# Antibody Fv design against a DUF2442 domain protein

The target was a DUF2442 domain-containing protein from Bacillota.

Target sequence: MAKISYVATCADPEGGTLGTLLDIHFHNGQVLLLSLKSKQDDPDFLRLYRNGKLSFPETDGEGIYWRDGPRLSLSEVMEMARET

Starting Fv, numbered sequentially along each chain: VH: DVQLQESGPGLVKPSQSLSLTCSVTGYSIADGGNLNWIRQFPGNKLEWMGYIDYDGDTEYNPSLKNRVSITRDTSKNQFFLKLNSVTAEDTARYYCTRLYLFGFYWGQGTLVTVSA VL: DIVMTQSQKFMSTSVGDRVSITCKASQNIGRQLAWYQQKPGQSPKLLIYSASYLHTGVPDRFTGSGSGTDFTLTINNMKSEDLADYFCQQLRSNLFTFGAGTKLELK

All structures and changes in binding were computed, not measured.

## The heavy-chain loops and the target's R47 to F56 stretch

The first mutant was heavy L99F, in CDR-H3, where the leucine rested against target F56. Grafting it onto the starting sequence left the predicted grip about the same. The phenylalanine also reached target G52 and S55, so there seemed to be room for a ring but little reward, and leucine stayed.

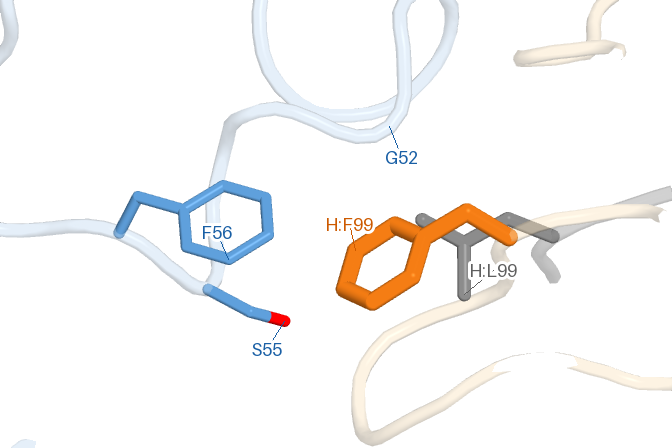
Heavy L99F beside target G52, S55 and F56, with the old side chain gray, the new one orange and target residues blue. The close-ups each come from a single predicted structure, whose polar contacts are dashed; the description keeps to bonds found in a majority of the models.

Next came heavy G32E+Y54F. G32, in CDR-H1, only grazed target R50, while Y54, in CDR-H2, lay against R50 and hydrogen-bonded through its backbone to target N51. This variant was predicted to bind more avidly and became the parent sequence. E32 packed on R50, F54 covered target R47, R50 and N51, and the heavy D31 backbone gained a hydrogen bond to R50. Fuller coverage of this helical patch probably helped, though this mutant alone could not separate the swaps.

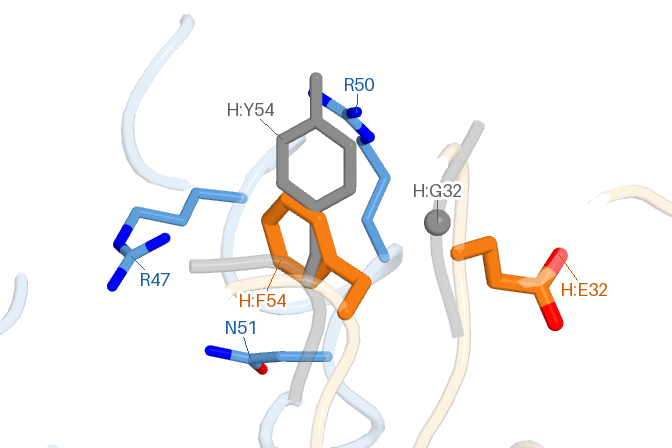
Heavy G32E+Y54F with target R47, R50 and N51.

Heavy E32Q was paired with light N94S. E32 leaned on target R50, and N94, in CDR-L3, had no consistent contact in this parent. The pair did not appreciably alter predicted affinity and was dropped. Q32 kept the packing and S94 stayed unengaged, suggesting that the reach of heavy residue 32 mattered more than its charge.

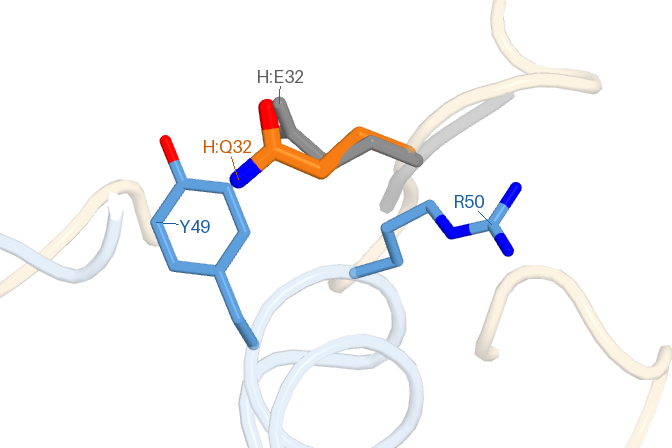
Heavy E32Q near target Y49 and R50.

## CDR-H3, the light framework and CDR-H2

In heavy F102L + light Y49V, the CDR-H3 phenylalanine had covered target T9, C10, A11 and T20. The framework tyrosine had packed on C10 and hydrogen-bonded to the A11 backbone. Carrying both swaps, the binder was impaired in predicted binding, and the parent sequence stood. L102 retained only C10 and A11, V49 scarcely reached A11, and the pose shifted. Shrinking both aromatics probably left this strand underpacked.

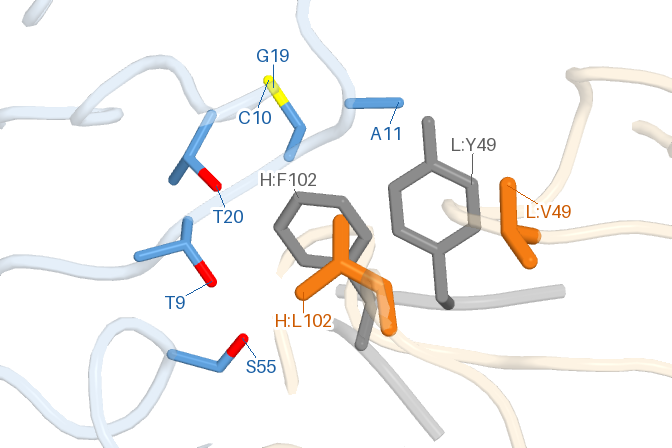
Heavy F102L + light Y49V with target T9, C10, A11 and T20.

Heavy L101I changed a CDR-H3 leucine that lay on target Y49 and made a backbone hydrogen bond to target S55. Relative to the parent sequence, it gave an equivalent predicted binder and was not kept. Isoleucine preserved both interactions, so the branching of the side chain seemed unimportant.

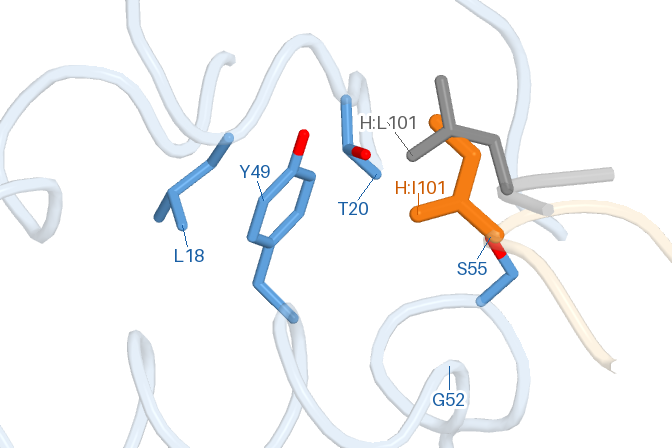
Heavy L101I with target Y49 and S55.

Heavy F54Y returned the hydroxyl to the ring spanning target R47, R50 and N51. The swap left modelled binding essentially as it was, and F54 stayed. Tyrosine covered the same residues, which pointed to G32E as the likelier source of the earlier gain.

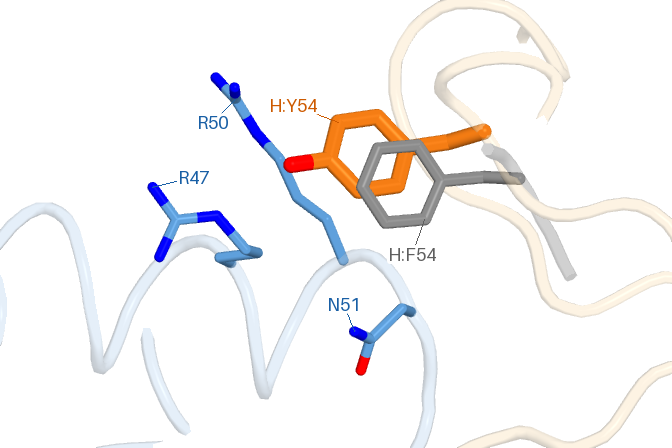
Heavy F54Y against target R47, R50 and N51.

Heavy L101F + light Y49L replaced the leucine on target Y49 and the tyrosine on target C10 and A11. Grafting them onto the parent sequence left its predicted grip about unchanged, and neither was retained. F101 reached target L18 as well as Y49, while light L49 only brushed A11. The pose shifted, adding a salt bridge from heavy D57 to target K53 and a hydrogen bond from light N28 to target Y6. Gains and losses may have cancelled, but the light-chain tyrosine appeared replaceable in this setting.

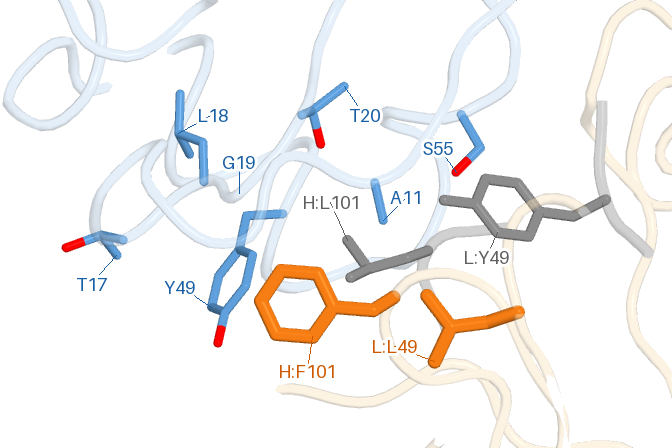
Heavy L101F + light Y49L with target A11, L18 and Y49.

## Backbone contacts and neighbouring side chains

Heavy G33N + light S50L altered a CDR-H1 glycine that shared a main-chain hydrogen bond with target R50, and a CDR-L2 serine bonded to the target T9 backbone. The variant was predicted to bind far less avidly than the parent sequence and was discarded. It could not be placed reliably on the target. Larger side chains may have crowded these close approaches, and either swap could have been responsible.

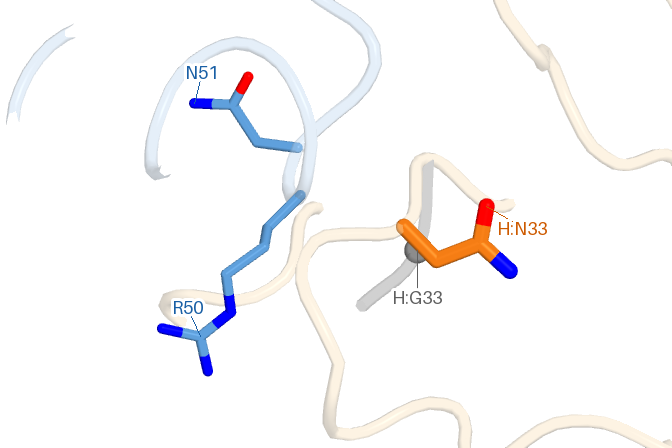
Heavy G33N laid onto the parent pose, with target R50 and N51.

Heavy Y51L + light Y49G removed a CDR-H2 tyrosine at the fringe of target K53 and the framework tyrosine beside target C10 and A11. Together the changes sharply decreased predicted affinity and were rejected. Neither new residue held a contact, heavy N34 lost its hydrogen bond to target N51, and heavy Y100 let go of target Y49. One or both tyrosines may have braced the surrounding loops.

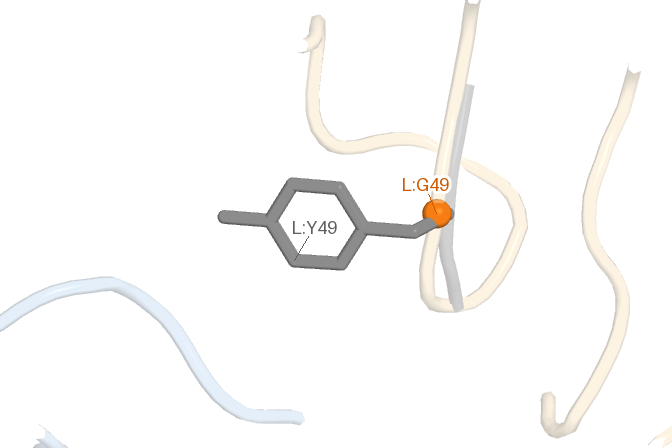
Light Y49G, with the parent binder laid onto the mutant's pose and no target residue close enough to draw.

Light R92W exchanged a CDR-L3 arginine that formed a salt bridge with target E58 but sat near the like charge of target R67. With this swap, the binder was about unchanged in predicted binding, so arginine remained. Tryptophan packed on E58 and made a backbone hydrogen bond to R67. Added packing and relief from repulsion plausibly offset the lost salt bridge.

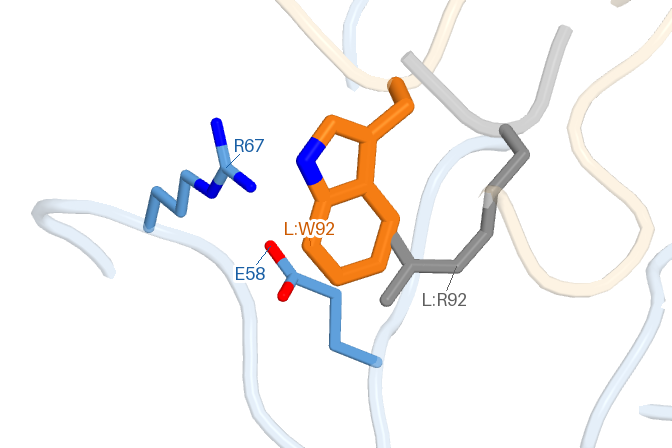
Light R92W with target E58 and R67.

## The CDR-H3 tip and the light-chain loops

Heavy L101K put a charge in place of the leucine that lay on target Y49 and bonded to target S55. Relative to the parent sequence, it made a far better predicted binder and became the new parent. Lysine still packed on Y49 but lost the S55 bond. The pose shifted, bringing heavy D57 into a salt bridge with target K53, light N28 into a hydrogen bond with target Y6, and light Q32 onto target A8. The K53 and Y6 contacts had also appeared in the L101F mutant without net benefit, so the contacts did not fully explain the gain.

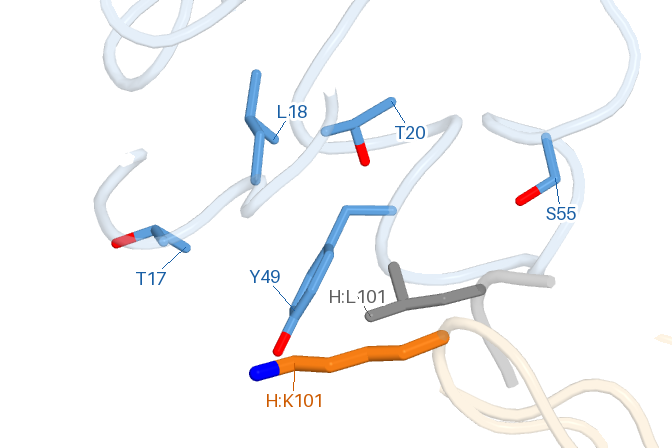
Heavy L101K with target L18, T20, Y49 and S55.

Light L91Y enlarged a CDR-L3 leucine that only skimmed target S55 and F56. The swap weakened modelled binding and was not kept. Tyrosine packed on S55, but heavy L99 lost target F56 and heavy F102 lost target T20. The ring probably made its contact at the expense of CDR-H3.

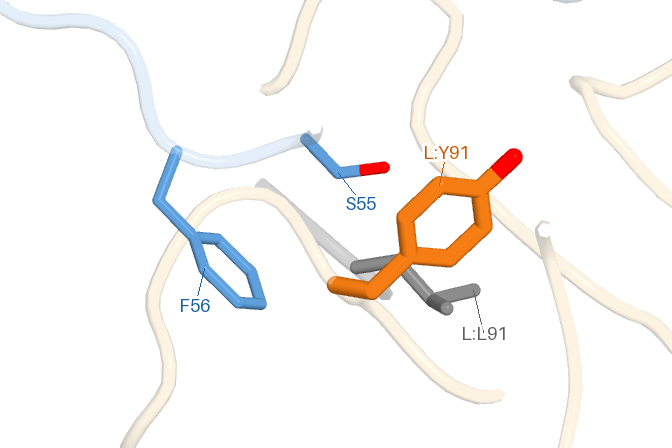
Light L91Y beside target S55 and F56.

Heavy E32D + light S50F shortened the glutamate on target R50 and enlarged the serine, which in this parent packed on target C10 and A11 and bonded to the A11 backbone. Grafting them on greatly loosened the predicted grip, and the parent sequence stood. No dependable pose emerged. Both mutants with a bulky light residue 50 had fared this way, suggesting a tight site, although each carried another swap.

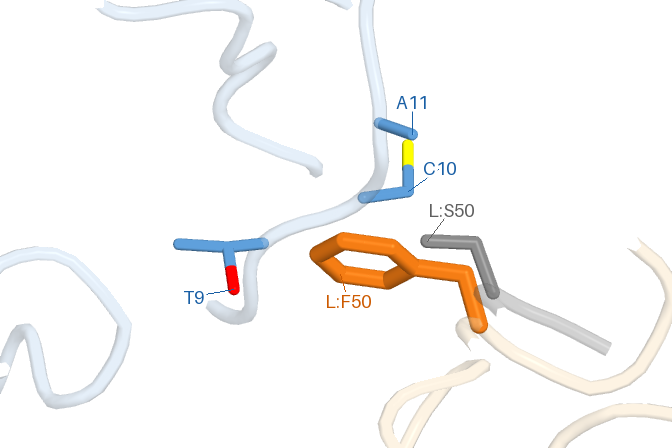
Light S50F with target T9, C10 and A11.

## CDR-H2 and the target's basic residues

In heavy D55E + light N94R, the CDR-H2 aspartate had formed a salt bridge with target R47, and the asparagine had come to rest on target F56. The variant was predicted to bind more avidly and became the parent sequence. E55 kept the salt bridge and also packed on R47, which heavy F54 no longer touched. R94 lay along target K53, F56 and R67 despite the like charges. The longer side chains probably added useful packing, and nearby heavy D57 and E59 may have tempered the repulsion. Neither swap was tested alone.

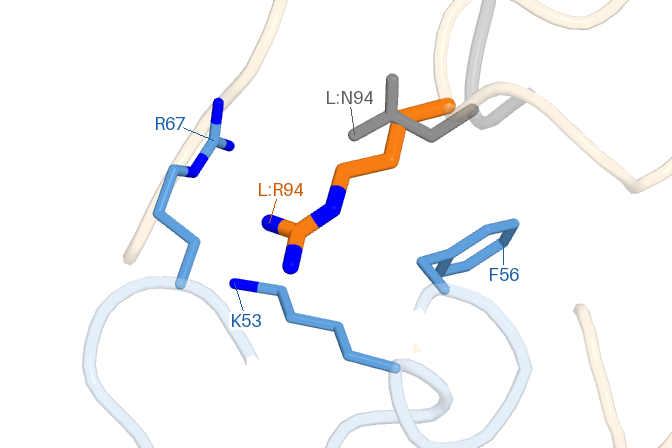
Light N94R with target K53, F56 and R67.

Heavy D31N+Y51F changed the CDR-H1 aspartate whose backbone bonded to target R50 and the tyrosine now lying against target K53. The pair did not noticeably alter predicted affinity and was left out. N31 made only glancing contact with R50, while F51 still packed on K53, so the acid and the hydroxyl both seemed dispensable.

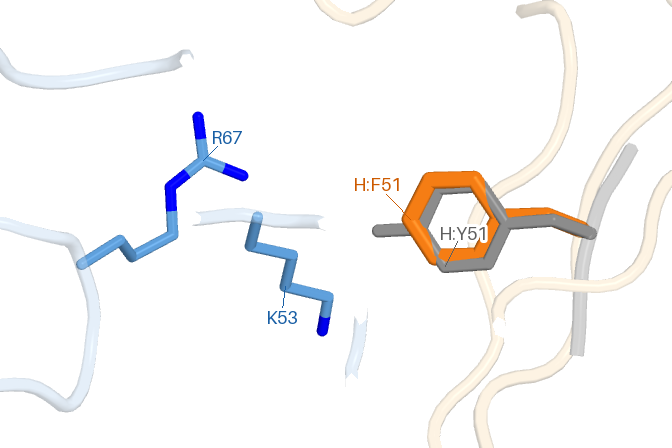
Heavy Y51F near target K53 and R67.

## What the target favored

The best design, predicted to bind far better than the start, carried heavy G32E+Y54F+D55E+L101K and light N94R.

Final sequence: VH: DVQLQESGPGLVKPSQSLSLTCSVTGYSIADEGNLNWIRQFPGNKLEWMGYIDFEGDTEYNPSLKNRVSITRDTSKNQFFLKLNSVTAEDTARYYCTRLYKFGFYWGQGTLVTVSA VL: DIVMTQSQKFMSTSVGDRVSITCKASQNIGRQLAWYQQKPGQSPKLLIYSASYLHTGVPDRFTGSGSGTDFTLTINNMKSEDLADYFCQQLRSRLFTFGAGTKLELK

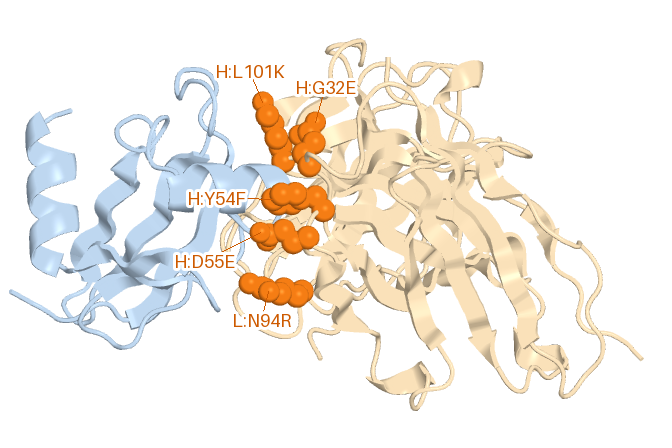
The final complex, with the target pale blue, the binder pale orange and side chains that differ from the start as orange spheres.

The predictions favored a long polar side chain at heavy 32 and an aromatic at heavy 54 against target R50 and N51. Acids at heavy 53, 55, 57 and 59 met target R47, K53 and R67. Heavy 101, beside target Y49, did best as lysine, the clearest single gain. Heavy L99, light F96 and light R94 gathered around target F56.

Along target Y6 to A11, the modelled interface relied on hydrogen bonds from light N28, Q32, S50 and R92, with packing from heavy F102. The predictions argued against tyrosine at light 91. Less certainly, since the swaps came in pairs, they favored keeping heavy G33 and light S50 small, heavy 51 and 102 aromatic, and a large side chain at light 49.